Scientist: The target is a cold-shock domain (CSD) protein from Lactobacillaceae: MIKGIVQEFDLKKGFGFIYDEFMDTDYFVHYTAITTDGFKTLKPEQNVEFQLAKGPKGYQAINVTVLD

The starting design is a 92-residue minibinder: GPSYISEDDEAFRRWVRDNPEATIEIMQNGIENIDPTVEQISLEQAEEHYNFIAKLVEQAKEEGDEELLELLVMFLKFAAKVVELKKEKLNQ

A model of the two together, with the target as the first chain:
């Protein structure tokens, strides 16, 4: 599991980006990848843990869980 | 992009177009785990997600971007199914 900070998440559109300070990069997240009980949403500045699914032009965050 | 496309819309479209395999994986996982999604989001959120994708589908059709359109249709079908299932629960 990798730790990151939610940078942006658009509740109405259901997607956003998670910042990885170690790699200094952003990862795409779709709301269906959020596994936090009760809600399929994220808020800016939340601490999360997640896994990476590698793509040819970028990574996406999967199994995203809010740590707060 | 065109002045009528928001920065958020363009970010989503670009990511989807650049990551077709990841897009397919997102939708496969979404279908496999659809019950928690239906349970955990509101009908309003489900409809907002559908309307967002429907807008992007129409834009891709107008642009003739067949590769993007094919991927966005996967999102549209998923969003439509979530709305359908949510409405069924509310009408019990």
């Amino acid at each position: 599991m990798i730790k990151g900070i939610v940078q942006e998440f658009d509740l109405k559109k259901g997607f956003g980006f998670i910042y990885d300070e170690f790699m200094d990069t952003d990862y795409f997240v779709h709301y269906t990848a959020i596994t936090t009980d009760g809600f399929k949403t994220l808020k800016p500045e939340q601490n999360v843990e997640f896994q990476l699914a590698k793509g040819p032009k970028g990574y996406q965050a999967i199994n995203v869980t809010v740590l707060d | 992009g065109p002045s009528y496309i928001s920065e958020d819309d363009e970010a989503f479209r670009r990511w989807v177009r650049d990551n077709p395999e990841a897009t397919i994986e997102i939708m496969q996982n979404g279908i496999e785990n659809i019950d928690p999604t239906v349970e955990q989001i509101s009908l309003e959120q489900a409809e907002e997600h559908y309307n967002f994708i429907a807008k992007l589908v129409e834009q891709a059709k107008e642009e003739g971007d067949e590769e993007l359109l094919e991927l966005l249709v996967m999102f549209l079908k998923f969003a439509a199914k979530v709305v359908e299932l949510k409405k069924e629960k509310l009408n019990q």

What does the site look like?

Colleague: The target offers aromatic side chains, including Phe15, Phe28, His30 and Tyr31, and loops bearing Lys12, Lys13, Lys40 and Lys57. Four binder helices contribute contacts. All structures and effects here come from a model's prediction and assessment of the interface, not from measurement. Each mutant is compared with the incumbent, the best design so far.

Scientist: How does N19D with I26V fare?

Colleague: It ranks lower. The binder's loop residue Asn19 hydrogen-bonds to the target's Gly58 backbone, while Ile26 in helix 2 rests against target Phe28, His30 and Gln60. Aspartate cannot donate a side-chain hydrogen bond and valine fills less space. Either could matter, but the mutant has no reliable modelled placement.

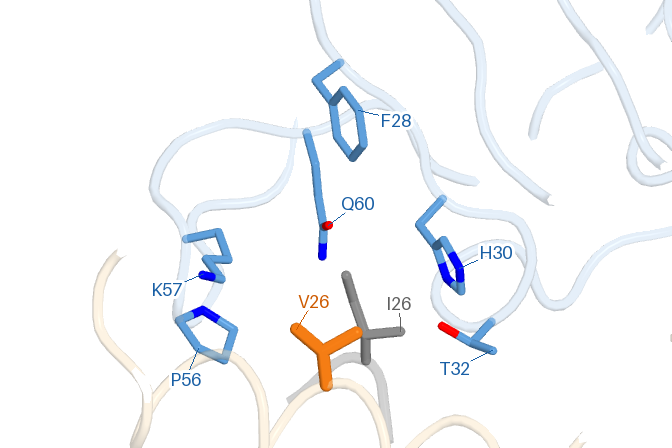
I26V near target Phe28, His30 and Gln60, with the old side chain gray, the new one orange and target residues blue. These views use one predicted model apiece and draw its polar contacts as dashes; the text counts only contacts that most of the models share.

Scientist: And E48D with F75H?

Colleague: Predicted affinity decreases sharply. In the incumbent, Glu48 in helix 3 touches target Lys12, and Phe75 in helix 4 meets target His30. Shorter reach or a more polar ring might weaken these contacts, though the mutant's position is too uncertain to tell.

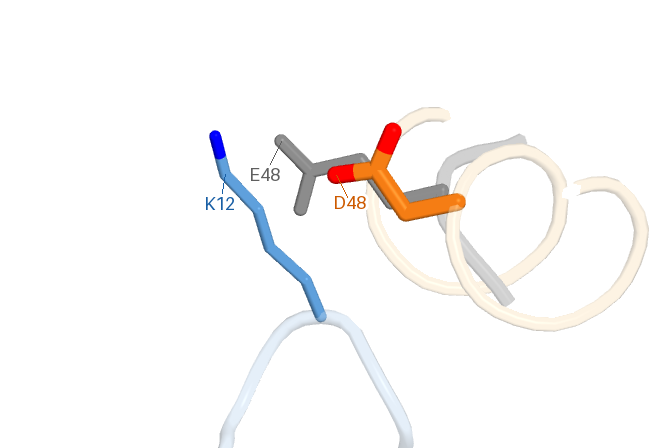
E48D beside target Lys12.

Scientist: What about M27L and G30H in helix 2?

Colleague: That mutant ranks far worse. The binder's Met27 and Gly30 only graze target His30 and Thr32, respectively. Histidine may need room that glycine does not, but there is no dependable complex to check.

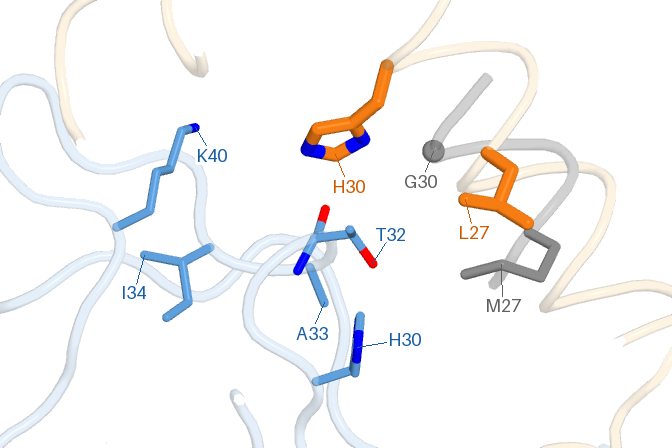
G30H and M27L near target His30 and Thr32.

Scientist: Suppose the edits are D9E, F12Y, F52V and F78K.

Colleague: The modelled interface deteriorates greatly. Originally, binder Asp9 forms a salt bridge with target Lys13. Binder Phe12 covers target Phe15 and Phe28, binder Phe52 meets target Lys13 and Phe15, and binder Phe78 touches target Thr32. No convincing arrangement emerges, perhaps because so much hydrophobic packing changes at once.

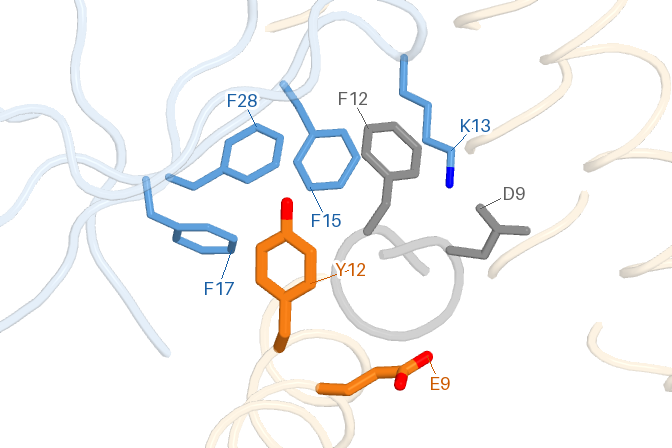
F12Y and D9E laid onto the incumbent's pose, near target Lys13, Phe15 and Phe28.

Scientist: What does M27L do alongside I41W?

Colleague: The pair ranks worse. The binder's loop residue Ile41 lies against target Tyr31 and Lys40, where tryptophan may fit poorly. The docking is unresolved, however, and the edit next to target His30 could contribute.

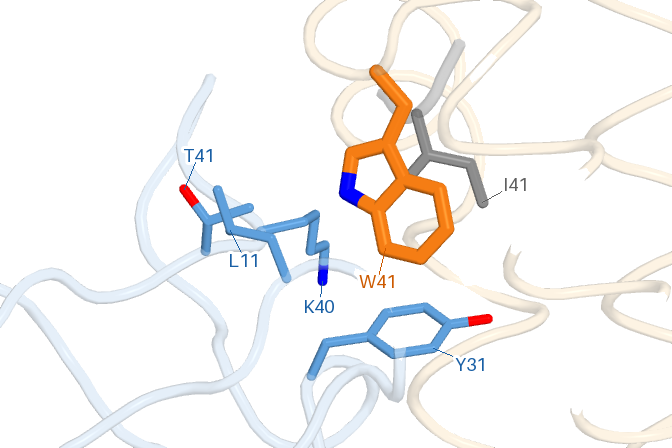
I41W near target Tyr31 and Lys40.

Scientist: And T37S with I41E?

Colleague: By the model, it is far less likely to bind. Binder Thr37, in helix 2, joins Ile41 against target Tyr31. Both edits remove nonpolar surface, which may cost more than an acid near target Lys40 offers. The new contacts cannot be established.

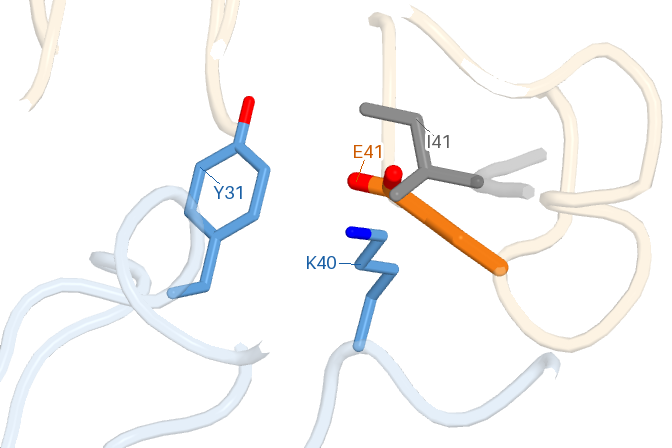
I41E beside target Tyr31 and Lys40.

Scientist: How about I26V with G30Q?

Colleague: It ranks much lower. Valine would trim the binder's contact around target Phe28, while glutamine adds bulk near target Thr32. Without a trustworthy structure, both explanations remain guesses.

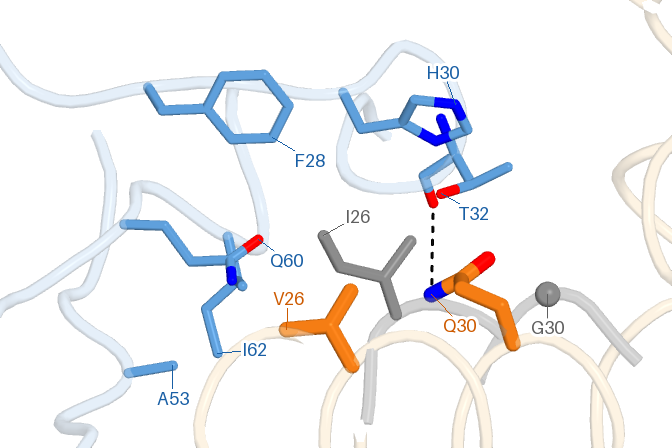
I26V and G30Q near target Phe28, His30, Thr32 and Gln60.

Scientist: What happens with D18E, N19W, A22L and E25F?

Colleague: Predicted affinity decreases steeply. In the incumbent, Asp18 pairs with target Lys57, Asn19 bonds to target Gly58, the Ala22 backbone bonds to target Gln60, and Glu25 skims target Ala53 and Gln60. Three larger hydrophobic residues may disturb this junction between helices 1 and 2, but the model cannot place the mutant securely.

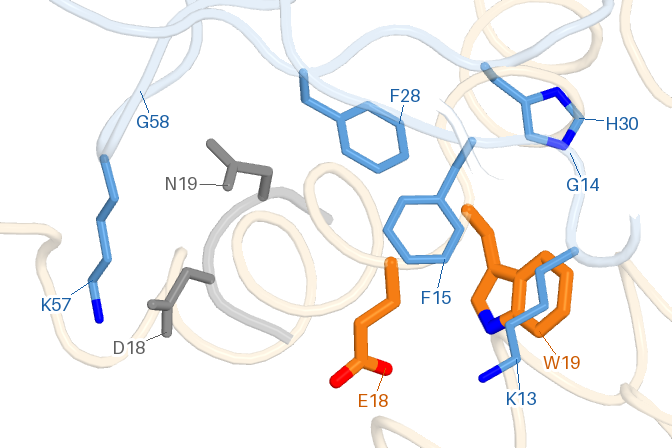
N19W and D18E laid onto the incumbent's pose, with target Phe28, Lys57 and Gly58.

Scientist: And W15F with Q40N?

Colleague: The modelled interface deteriorates. Binder Trp15, in helix 1, lies on target Phe28 and Gln60, and binder Gln40, in helix 2, reaches target Gly38 and Lys40. The smaller replacements might fall short, although their positions are uncertain.

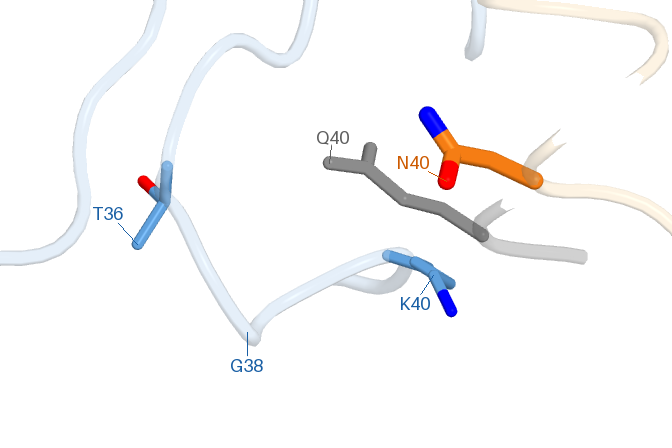
Q40N near target Gly38 and Lys40.

Scientist: What of I41W, E48W, H49M and F52T together?

Colleague: They rank far lower. Binder His49, in helix 3, bonds to the target's Leu11 backbone and nestles against its Lys12, Lys13, Gly14 and Tyr31. The other three positions also contact this region, so the edits plausibly disrupt a shared fit. No credible placement is available to confirm that.

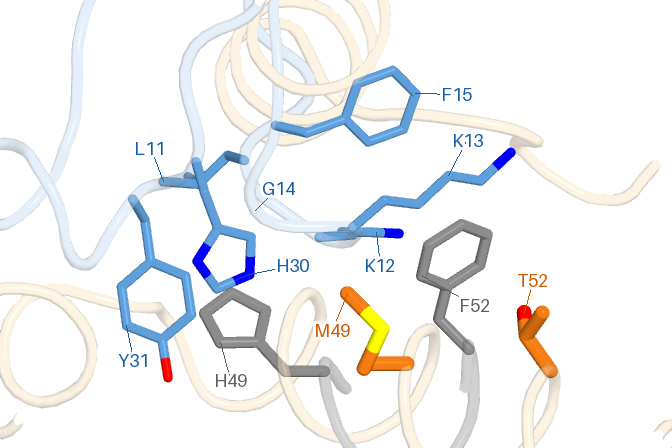
H49M and F52T laid onto the incumbent's pose, near target Lys13, Phe15 and Tyr31.

Scientist: How does D8M with E48D fare?

Colleague: Predicted affinity increases greatly, and this becomes the incumbent. Binder Asp8, in helix 1, touches target Lys13 but sits near the target's acidic Glu8 and Asp10. Methionine removes that like charge and lies against target Glu8 and Phe15. Binder Asp48 keeps the contact with target Lys12, and binder His49 gains a backbone-to-backbone hydrogen bond with that lysine. Trading repulsion for packing is the likely benefit, though neither edit is tested alone.

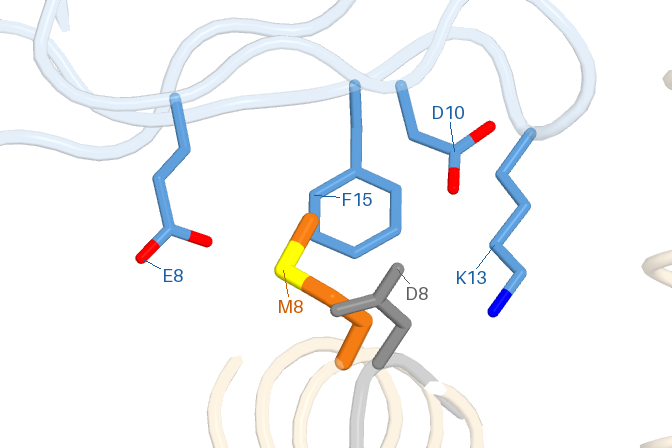
D8M among target Glu8, Asp10, Lys13 and Phe15.

Scientist: And Y4M with E21Y?

Colleague: The ranking is essentially unchanged, so the incumbent stays. Binder position 4, in a loop, has no lasting target contact either way. In helix 2, Tyr21 exchanges a glancing touch on target Pro56 for contact with target Lys57, to no evident advantage.

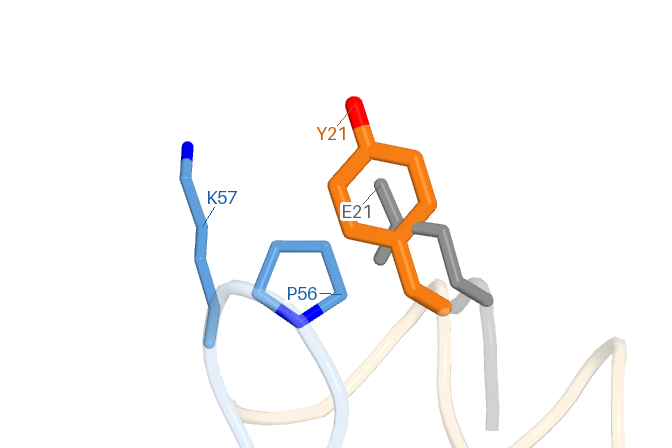
E21Y near target Pro56 and Lys57.

Scientist: What about A22L with S42P?

Colleague: The modelled interface improves greatly, and both edits are kept. The incumbent's Ala22, in helix 2, only brushes target Gln60, whereas leucine reaches target Ala53, Lys54, Gly55 and Tyr59. Binder Glu21 also settles against target Pro56. Leucine seems to fill unused space, so its earlier poor showing may reflect its companion edits. Binder Pro42 makes no steady contact, but could help by stiffening its loop.

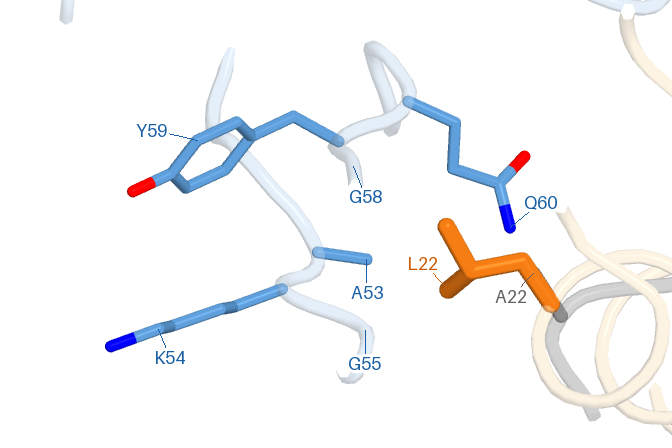
A22L near target Ala53, Lys54, Gly55 and Tyr59.

Scientist: Suppose the edits are P36E, T37I, Q40N and I41Q.

Colleague: That mutant ranks higher and becomes the incumbent. Binder Glu36 forms a salt bridge with target Lys40, which proline hardly reaches. Binder Ile37 keeps target Tyr31 and adds Thr32 and Lys40, while binder Asn40 retains only target Gly38. Binder Gln41 preserves isoleucine's contacts, adds target Phe39 and bonds to the Lys40 backbone.

Elsewhere, binder Leu22 and Asn29 gain hydrogen bonds to target Gln60 and Thr32, and binder Pro42 meets target Phe39. These gains apparently outweigh contacts lost at target Leu11 and Lys12, but the credit belongs to the group.

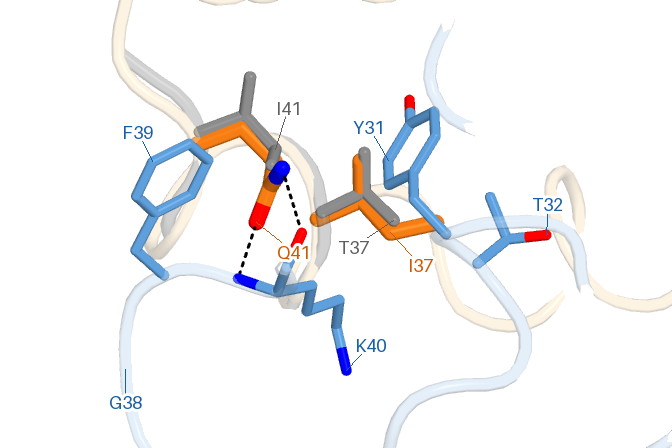
I41Q and T37I near target Tyr31, Thr32, Phe39 and Lys40.

Scientist: What follows from Q41M with H49Q?

Colleague: It is much less likely to bind, by the model. Binder Met41 keeps target Tyr31 but loses Phe39 and Lys40, including the backbone bond. Binder Gln49 retains its backbone bond to target Lys12 but lacks histidine's hydrogen bond to target His30. New bonds from binder Trp15 and Asn19 seem unable to compensate.

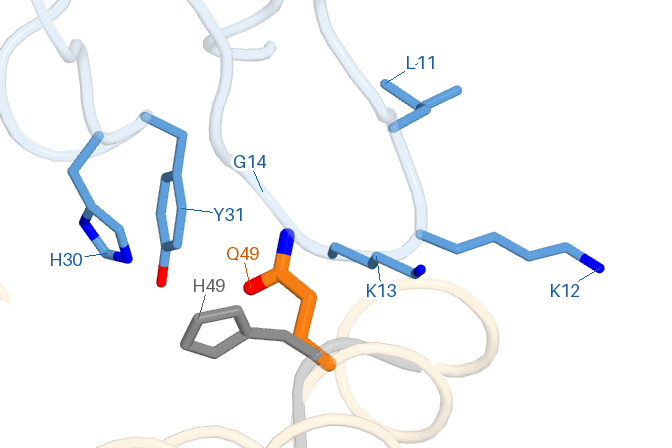
H49Q near target Lys12, His30 and Tyr31.

Scientist: And N19M with F75N?

Colleague: It ranks far worse. Binder Met19 touches target Pro56, Gly58 and Tyr59 but gives up the Gly58 hydrogen bond, and binder Asn75 scarcely reaches target His30. Binder Leu22 also loses its bond to target Gln60, and binder Ile26 leaves target Phe28. Extra loop contact appears a poor exchange for these losses.

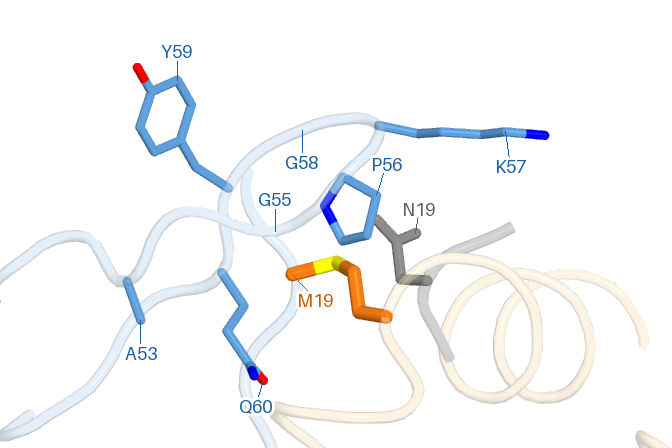
N19M near target Pro56, Gly58 and Tyr59.

Scientist: How about D9E, E21A, I26L and N40L?

Colleague: Predicted affinity decreases. Binder Glu9 loses the salt bridge to target Lys13 despite keeping its charge, and binder Ala21 loses target Pro56. Binder Leu26 holds target His30 and Gln60 but not Phe28, while binder Leu40 still meets target Gly38. Side-chain length and branching may therefore matter even when the chemistry is conserved.

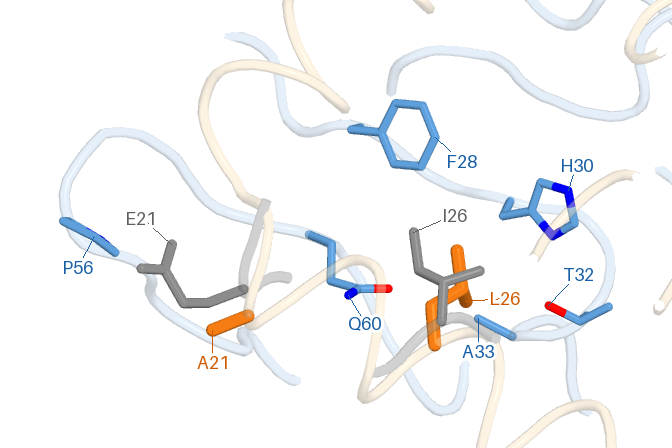
I26L and E21A near target Phe28, His30, Pro56 and Gln60.

Scientist: Which design comes out best overall?

Colleague: The one carrying D8M, A22L, P36E, T37I, Q40N, I41Q, S42P and E48D. It ranks far higher than the start, and its interface is confidently predicted. Its sequence is: GPSYISEMDEAFRRWVRDNPELTIEIMQNGIENIDEIVENQPLEQAEDHYNFIAKLVEQAKEEGDEELLELLVMFLKFAAKVVELKKEKLNQ

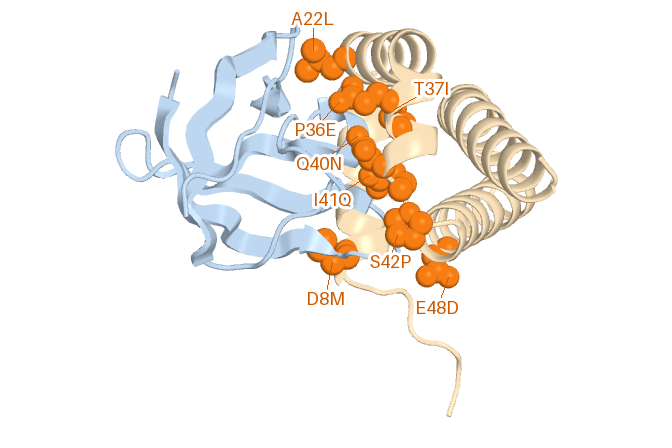
The whole final complex, with the target pale blue, the binder pale orange and side chains that differ from the start as orange spheres.

Scientist: So what does this target want from a binder?

Colleague: The predictions favor hydrophobic cover for the target's Phe15, Phe28 and His30, supplied by binder Phe12, Trp15, Ile26, Phe52 and Phe75. They also favor uncharged methionine at binder position 8, beside the target's acids, leucine at 22 against target Ala53 and Tyr59, and isoleucine at 37 against target Tyr31.

Around that packing, the favored design places polar partners precisely. Binder Asp9 and Glu36 pair with target Lys13 and Lys40, binder Asn19 and Gln41 bond to the target's backbone, and binder His49 bonds to target His30.

The predictions argue against an acid at binder position 8, smaller or more polar replacements for the aromatic cover, bulk at Gly30, and trading those hydrogen-bonding side chains for hydrophobic ones. Since every mutant combines edits, each single-position preference remains an inference.